The target is a CAP domain-containing protein from Leeuwenhoekiella aequorea, or possibly one domain of it, and the binder is a 69-residue minibinder.

Target sequence: MSIFKKIFPCLYKSKGSLQLSDYILDYYNQPLTNELFDLINAHRVSIGVRPLEVFNAAKIEAYNHSVYMLDTGEVSHDNSYNRSDTLKDKGALRVAENSAYGFKGQGAKEILNGLLNSKYPRIKLEDPQFTHTGLSVATKNKIHSITQILNTLK

Starting binder: MVVIPVKDKDTGRIFAEIPIDLEKGTPQAFMTYDDEDEEEEEELPASPDARISVEEILRLFREYLEENA

This is the structural model for those sequences.
């Protein structure tokens, strides 16, 4: 039996969902998350695209996936269908997702630069159809695990 | 900055991208999903198992450095 499940029962009770205000955010990297969010919106404004508003449900789902990726050691879109269904039940019309790793020593500027030089992630980040985002960076050891969910809300 | 595309061997589809900052000597990795991406549905099946490990990211990074040293 995993001792991890005994120590962190809230992770296993709230399957696929975290309440940022009600949950211990052991890996949440708030400074990097906030700076990256601001730089992404500064970029969108600089190219004439509306800035993204925060969709809190997507931010929670993004954190859950960022932690999931730290645990697996892989960048993936595992469980993306479940996230999309959850967000659509909460008002999303469209769901896109950028999943990423950065490494120790990279800040928000370096991460945004990598994102903008990557064709498919850039296309979604710059798409004017999206109105909202949920962004969460989880950091453990040398890895920044990053999930950016992009939404169109009604 | 240099970007290594990661391709699915069966479909040729790029499923991940690895930017490398050569001055800082560090890689990153990016992967994208869209529930309305018609290109995945029309021409090539999306790989539901698309993933890239930290070990593979670092292997591709080291391989690039060795080939371009």
């Amino acid at each position: 039996m995993s001792i991890f499940k005994k120590i962190f029962p809230c992770l296993y009770k709230s399957k696929g969902s975290l309440q940022l205000s009600d949950y211990i955010l052991d890996y949440y990297n708030q400074p990097l998350t906030n700076e990256l969010f601001d730089l992404i919106n500064a970029h969108r404004v600089s190219i004439g695209v509306r800035p993204l508003e925060v969709f809190n449900a997507a931010k929670i789902e993004a954190y859950n996936h960022s932690v999931y990726m730290l645990d697996t050691g892989e960048v993936s879109h595992d469980n993306s269908y479940n996230r999309s269904d959850t967000l659509k039940d909460k008002g999303a019309l469209r769901v896109a997702e950028n999943s990423a790793y950065g490494f120790k020593g990279q800040g928000a500027k370096e991460i945004l630069n990598g994102l903008l030089n990557s064709k498919y992630p850039r296309i979604k980040l710059e798409d004017p159809q999206f109105t909202h985002t949920g962004l969460s960076v989880a950091t453990k050891n040398k890895i920044h695990s990053i999930t950016q969910i992009l939404n169109t809300l009604k | 900055m240099v970007v290594i595309p990661v391709k699915d061997k069966d479909t040729g589809r790029i499923f991940a991208e690895i930017p490398i900052d050569l001055e800082k000597g560090t890689p990153q990795a990016f992967m994208t999903y869209d529930d309305e991406d018609e290109e995945e549905e029309e021409e090539l099946p999306a790989s539901p198992d698309a993933r890239i490990s930290v070990e593979e990211i670092l292997r591709l990074f080291r391989e690039y450095l060795e080939e371009n040293a």

The site centers on the target strand from Arg94 to Phe103, which pairs with the binder's fourth strand. On one side lie the target's Gly73 to Asp78 loop and the helix bearing Tyr81 and Lys88; on the other is the helical stretch from Glu110 to Lys124. Every structure and binding outcome here is computed, not measured. Each trial is compared with the parent, the best design so far.

## Trial 1: positions 14 and 51

Consider glutamate in place of Ile14 and lysine in place of Arg51. Predicted binding barely changes. Both are binder loop residues. Glu14 still rests against target Tyr120, while Lys51 keeps the salt bridge to target Asp78 but loses the one to Glu74. The parent stays.

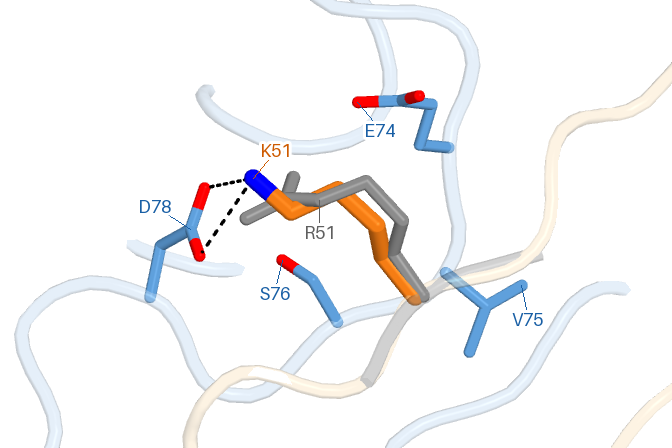
Lysine in place of binder Arg51 near target Glu74 and Asp78, with the old side chain gray, the new one orange and target residues blue. In every panel, a dashed line is a polar contact in that particular model; only those that persist from model to model count as bonds in the text.

## Trial 2: positions 27 and 28

Alanine in place of Pro27 and phenylalanine in place of Gln28, against the parent: the predicted advantage goes to the parent. Ala27, on the third strand, loses contact with target Phe103. Phe28 touches more of the target, including Gly102 and Ile111, but cannot make glutamine's hydrogen bond to the Glu110 backbone. Either loss may outweigh the added packing, and neither substitution is kept.

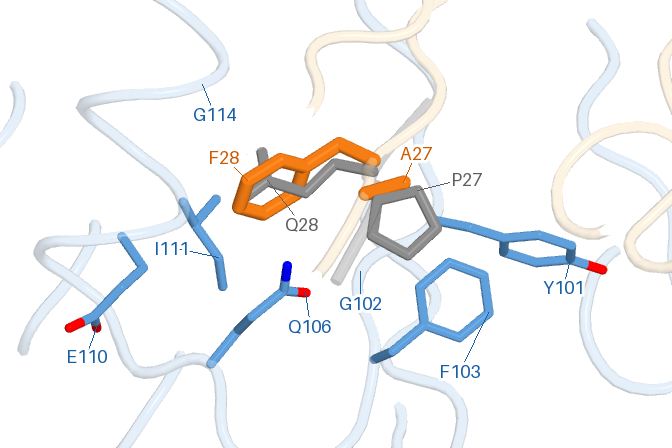
Binder Ala27 and Phe28 near target Phe103, Gln106 and Glu110.

## Trial 3: positions 34 and 36

With asparagine in place of Asp34 and aspartate in place of Glu36, predicted binding is maintained. Neutral Asn34 gives up salt bridges to target Arg94 and Lys124, while Asp36 forms one to Arg94. The acidic loop may be compensating by moving a charge along the chain. The parent stays.

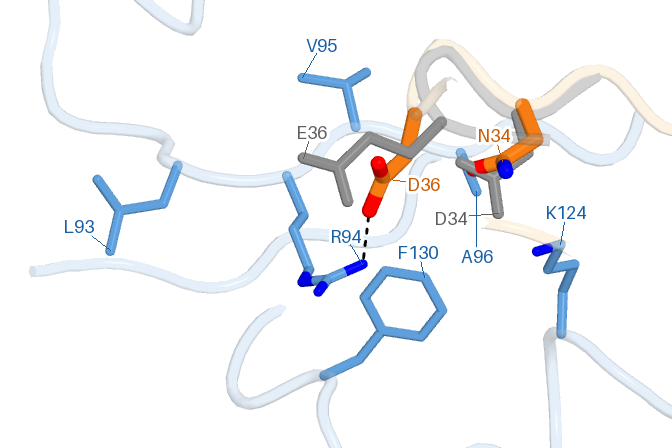
Binder Asn34 and Asp36 near target Arg94 and Lys124.

## Trial 4: positions 17 and 27

Under evaluation are tryptophan in place of Glu17 and lysine in place of Pro27, and the variant is predicted to bind about as tightly as the parent. On the second strand, Trp17 trades hydrogen bonds to the backbone of target Lys119 and Tyr120 for packing against Tyr120 and Pro121. Lys27 reproduces proline's contacts with target Phe103 and Gln106. Neither is kept.

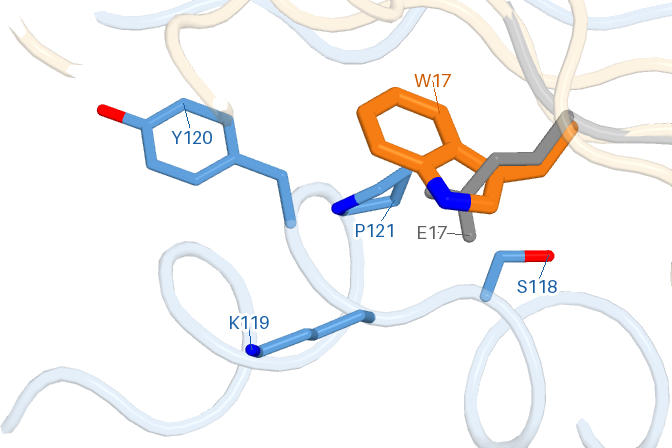
Tryptophan in place of binder Glu17, near target Ser118, Tyr120 and Pro121.

## Trial 5: positions 26 and 58

This variant has isoleucine in place of Thr26 and tyrosine in place of Leu58. Predicted verdict: an improved binder. Ile26, on the third strand, exchanges a hydrogen bond to target Gln106 for packing against Gly105 and Gln106. Tyr58, in the binder's helix, meets target Phe103 as leucine does, but with an aromatic ring. Better nonpolar coverage of this patch may explain the gain, though the contributions are not separated. Both enter the parent.

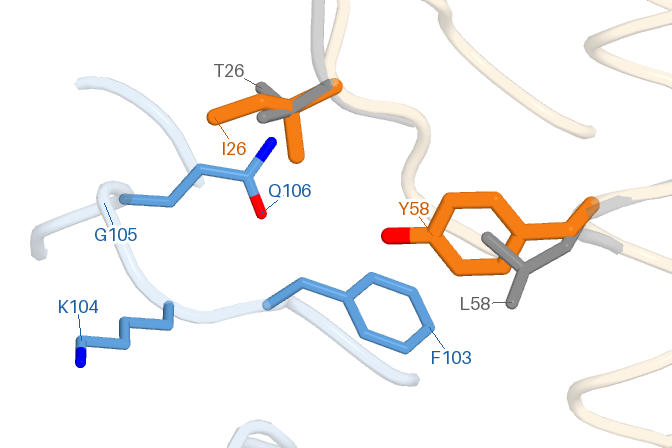
Binder Ile26 and Tyr58 near target Phe103, Gly105 and Gln106.

## Trial 6: positions 31 and 44

If the binder takes serine in place of Met31 and tyrosine in place of Leu44, its complex is expected to form about as readily. Ser31 loses packing on target Val75 but adds a side-chain hydrogen bond to His77, and stays paired with Ser99. In its loop, Tyr44 touches target Tyr120 just as leucine does. The parent stays.

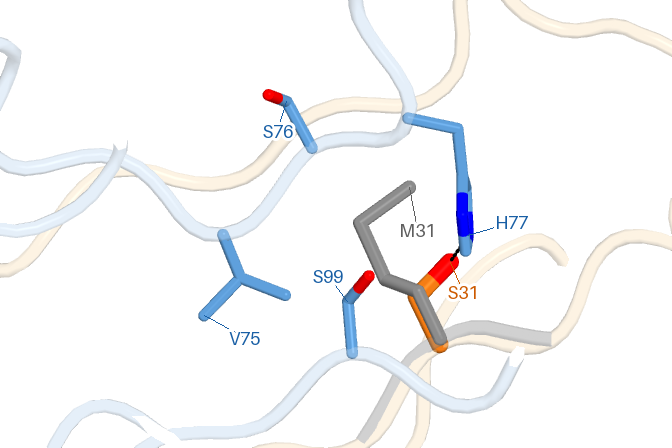
Serine in place of binder Met31, near target Val75, His77 and Ser99.

## Trial 7: positions 19 and 54

Consider asparagine in place of Pro19 and arginine in place of Val54. They hurt predicted binding badly. Asn19, on the second strand, replaces packing on target Gly114 with hydrogen bonds to its backbone and to Ser118. In the helix, Arg54 loses valine's contact with target Tyr101 and lies against Phe103 and Ile143. A long, charged side chain plausibly fits poorly among these hydrophobic residues, although Asn19 may share the cost. Both are dropped.

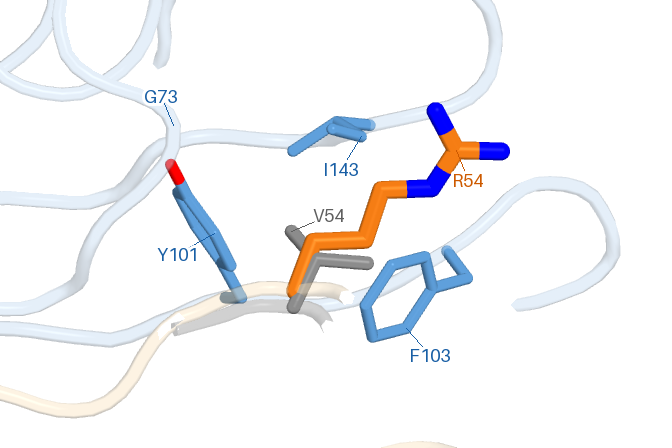
Arginine in place of binder Val54, near target Tyr101, Phe103 and Ile143.

## Trial 8: positions 35 and 44

Glutamate in place of Asp35 and tyrosine in place of Leu44, against the parent: the predicted advantage goes to the variant. Glu35 keeps the salt bridge to target Lys88 but loses aspartate's contacts with Ser84 and Val95. Tyr44 again lies on target Tyr120. These contacts do not explain the gain, and Tyr44 brings none alongside Ser31 in trial 6. Both substitutions enter the parent.

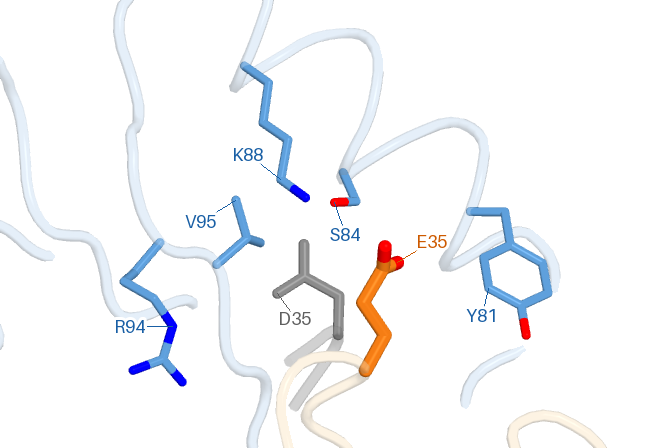
Glutamate in place of binder Asp35, near target Ser84, Lys88 and Val95.

## Trial 9: positions 29 and 53

With glutamine in place of Ala29 and alanine in place of Ser53, predicted binding is sharply reduced. The variant cannot be placed on the target with confidence. In the parent, Ala29 pairs its backbone with target Tyr101, whereas the loop residue Ser53 only grazes Gly73 and Glu74. A larger side chain may obstruct the strand pairing, but there are no reliable new contacts to confirm this. Neither is kept.

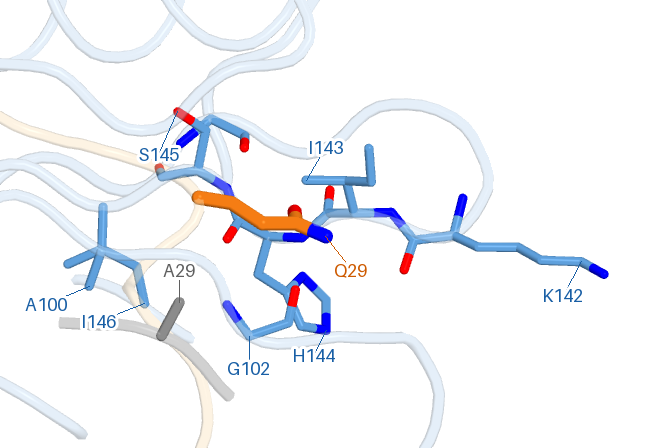
Glutamine in place of binder Ala29, with the variant overlaid on the parent's pose, near target Ala100, Gly102 and Ile143.

## Trial 10: positions 33 and 58

Under evaluation are tryptophan in place of Tyr33 and phenylalanine in place of Tyr58, and the variant is modelled as binding about as tightly as the parent. Trp33, on the fourth strand, loses the hydrogen bond to target Tyr81 but packs against Tyr81, Ser84 and Val95. Phe58 stays on target Phe103, suggesting that the hydroxyl at position 58 is dispensable. The parent stays.

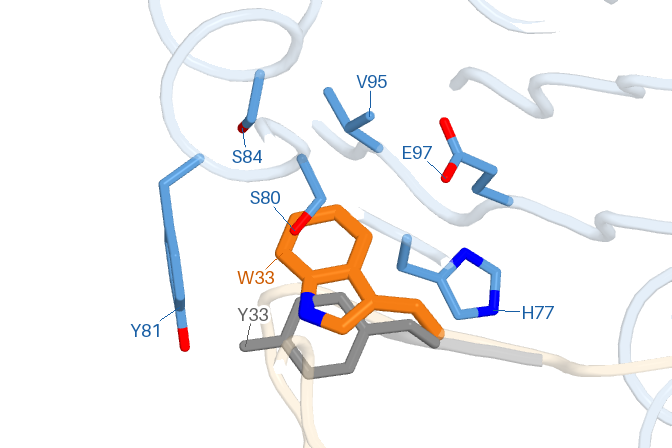
Tryptophan in place of binder Tyr33, near target His77, Tyr81 and Val95.

## Trial 11: positions 4 and 31

This variant has valine in place of Ile4 and serine in place of Met31. Predicted verdict: an equivalent binder. Position 4, on the first strand, makes no lasting target contact with either residue. Ser31 again exchanges packing, here on target Val75 and Ser76, for hydrogen bonding to His77. Its preserved backbone pairing with Ser99 may matter more than side-chain size. Neither is kept.

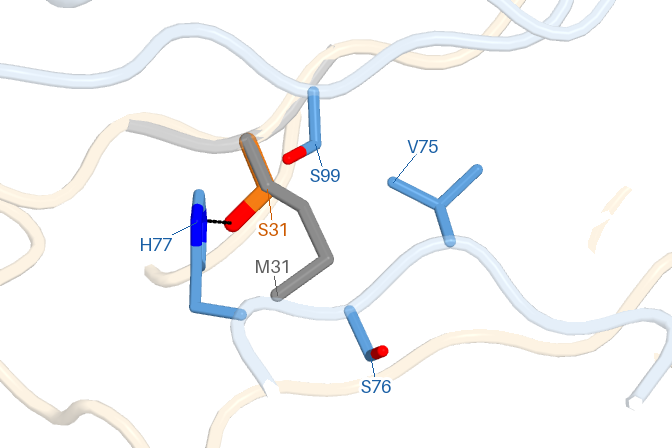
Serine in place of binder Met31, beside target Val75, Ser76 and His77.

## Trial 12: positions 30 and 32

If the binder takes leucine in place of Phe30 and isoleucine in place of Thr32, its complex is expected to form far less readily. Both sit on the fourth strand. Leu30 still touches target Ala100, Gly114 and Leu115 but no longer reaches Ser118 or Pro121. Ile32 lacks threonine's hydroxyl and loses the hydrogen bond to target Asn98, along with contacts to His77 and Lys124. An underfilled pocket, a lost polar partner or both could be responsible. The parent stays.

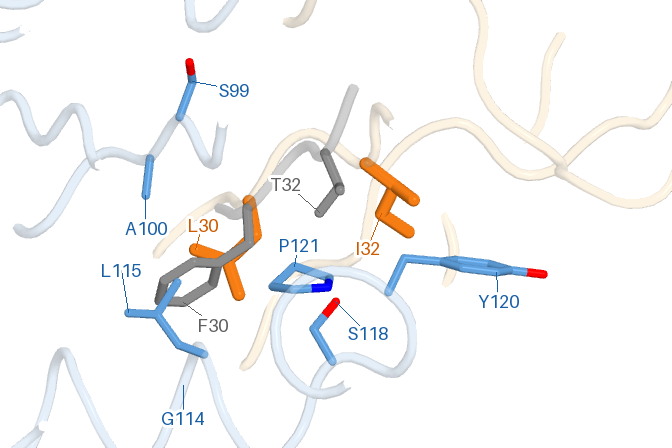
Binder Leu30 and Ile32 near target Ala100, Leu115, Tyr120 and Pro121.

## Trial 13: positions 33 and 43

Consider tryptophan in place of Tyr33 and aspartate in place of Glu43. Together they make little difference to predicted binding. Trp33 again packs more broadly and now hydrogen bonds to target Ser80. The shorter Asp43, in a loop, loses the salt bridge to target Lys119 and scarcely reaches Tyr120. As Trp33 also ties in trial 10, that bridge seems to add little. Neither is kept.

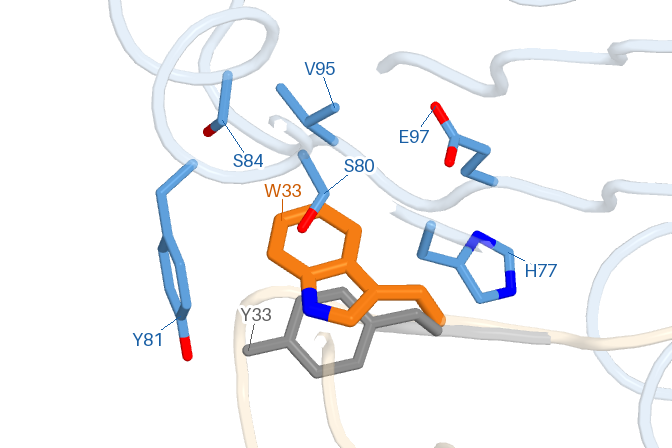
Tryptophan in place of binder Tyr33, beside target Ser80, Tyr81 and Ser84.

## Trial 14: positions 19 and 45

Leucine in place of Pro19 and phenylalanine in place of Pro45, against the parent: a predicted tie. Leu19 keeps contact with target Gly114 and adds Asn117, while binder Met1 and Val3 lose contacts on that same helix. Phe45 loses the loop proline's hold on target Tyr120. Neither proline appears essential, and the parent stays.

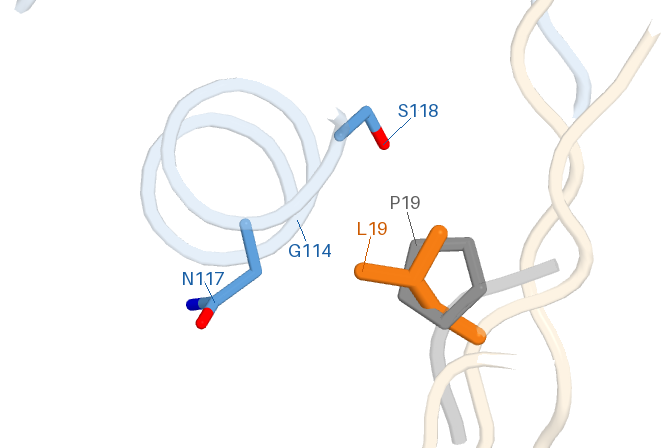
Leucine in place of binder Pro19, near target Gly114 and Asn117.

## Trial 15: positions 37 and 58

With glutamate in place of Asp37 and glutamate in place of Tyr58, predicted binding is greatly reduced. Glu37 preserves the loop's salt bridge to target Lys124, but Glu58 only skims target Tyr101 and Phe103. Leucine, tyrosine and phenylalanine at position 58 all pack on Phe103, so replacing that nonpolar surface with a carboxylate is the likelier cause. Both are dropped.

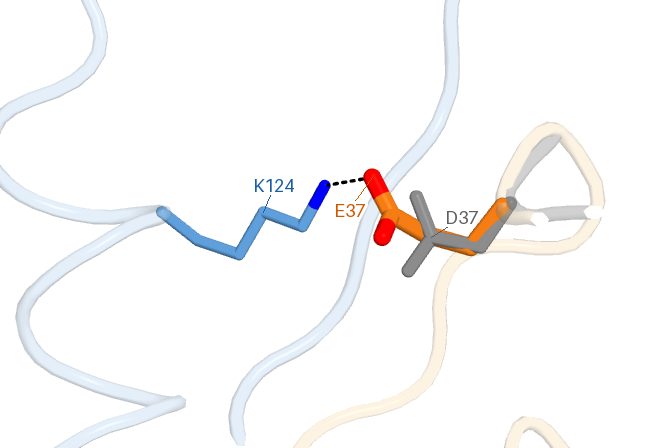
Glutamate in place of binder Asp37, near target Lys124.

## Trial 16: positions 24 and 51

Under evaluation are arginine in place of Lys24 and glutamate in place of Arg51, and the variant is predicted to bind about as tightly as the parent. Arg24 retains the loop's salt bridge to target Glu110 and adds packing there. Glu51 loses its salt bridges and puts a negative charge beside target Glu74 and Asp78. The contacts do not explain why this is tolerated, though solvent may screen the repulsion. Neither is kept.

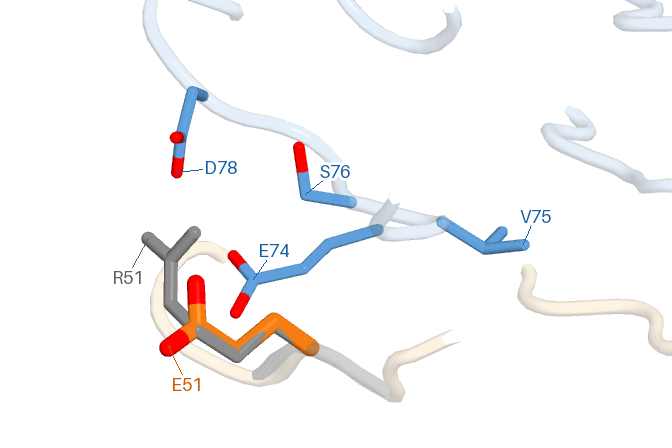
Glutamate in place of binder Arg51, near target Glu74 and Asp78.

## Trial 17: positions 1 and 29

This variant has proline in place of Met1 and aspartate in place of Ala29. Predicted verdict: a severely impaired binder. No dependable binding pose emerges. The parent's terminal Met1 rests on target Asn113, Gly114 and Asn117, but some of those contacts vanish in variants that tie. Position 29 is the stronger suspect, since both variants that enlarge it lose their pose, though it is never changed alone. The parent stays.

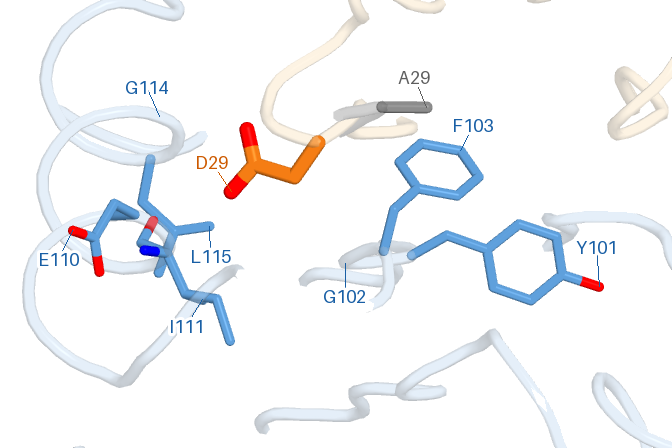
Aspartate in place of binder Ala29, near target Tyr101, Ile111 and Leu115.

## Trial 18: positions 27 and 35

If the binder takes isoleucine in place of Pro27 and methionine in place of Glu35, its complex is expected to form about as readily. Unlike proline, Ile27 has a backbone NH, and it gains a backbone hydrogen bond and packing with target Phe103. Met35 trades the salt bridge to target Lys88 for packing on Tyr81. Gains and losses may cancel, and neither is kept.

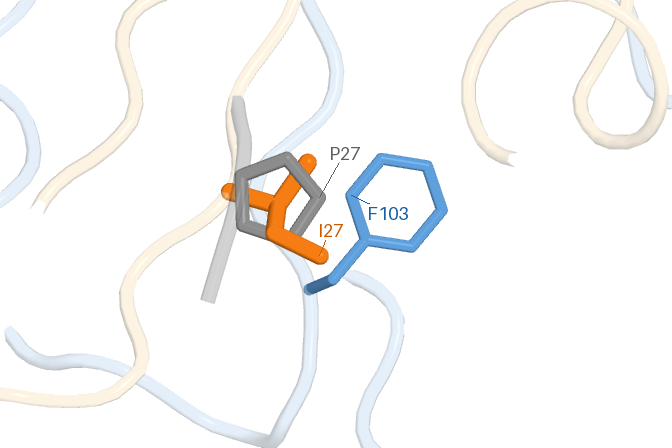
Isoleucine in place of binder Pro27, near target Phe103.

## The best design and what the target wants

The best design carries Ile26 and Tyr58 from trial 5, and Glu35 and Tyr44 from trial 8. It is predicted to bind better than the starting binder, with a confidently modelled interface.

Final binder: MVVIPVKDKDTGRIFAEIPIDLEKGIPQAFMTYDEEDEEEEEEYPASPDARISVEEIYRLFREYLEENA

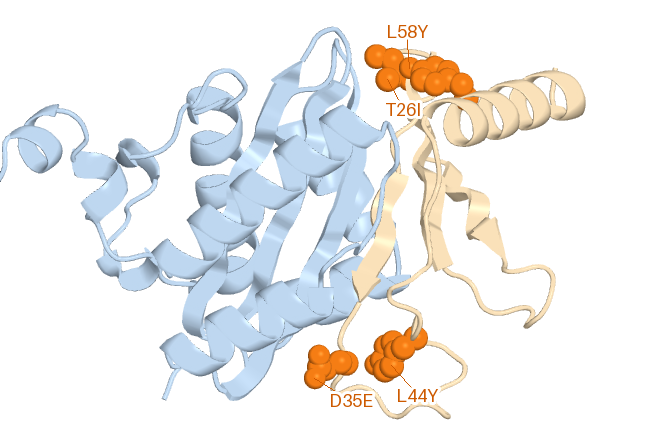
The whole final complex, with the target pale blue, the binder pale orange and side chains that differ from the start as orange spheres.

The predictions favor an intact fourth strand, with binder positions 29, 31 and 33 paired to target Tyr101, Ser99 and Glu97. Along it they favor a small alanine at 29, phenylalanine at 30 reaching from target Ala100 to Pro121, and threonine at 32 bonding to target Asn98. Position 31 accepts methionine or serine, and 33 accepts either tyrosine or tryptophan.

Around target Tyr101 to Gln106, they favor nonpolar packing: isoleucine at binder position 26, valine at 54 and an aromatic ring at 58. The loop is favored with Glu35 near target Lys88 and Tyr44 on target Tyr120, though individual salt bridges, including those from binder positions 34, 35, 43 and 51, appear negotiable.

Because substitutions come in pairs, the warnings are inferences. The predictions argue against larger or charged residues at binder position 29, charges at 54 or 58, shrinking Phe30 while removing the Thr32 hydroxyl, and combining Ala27 with a bulky ring at 28.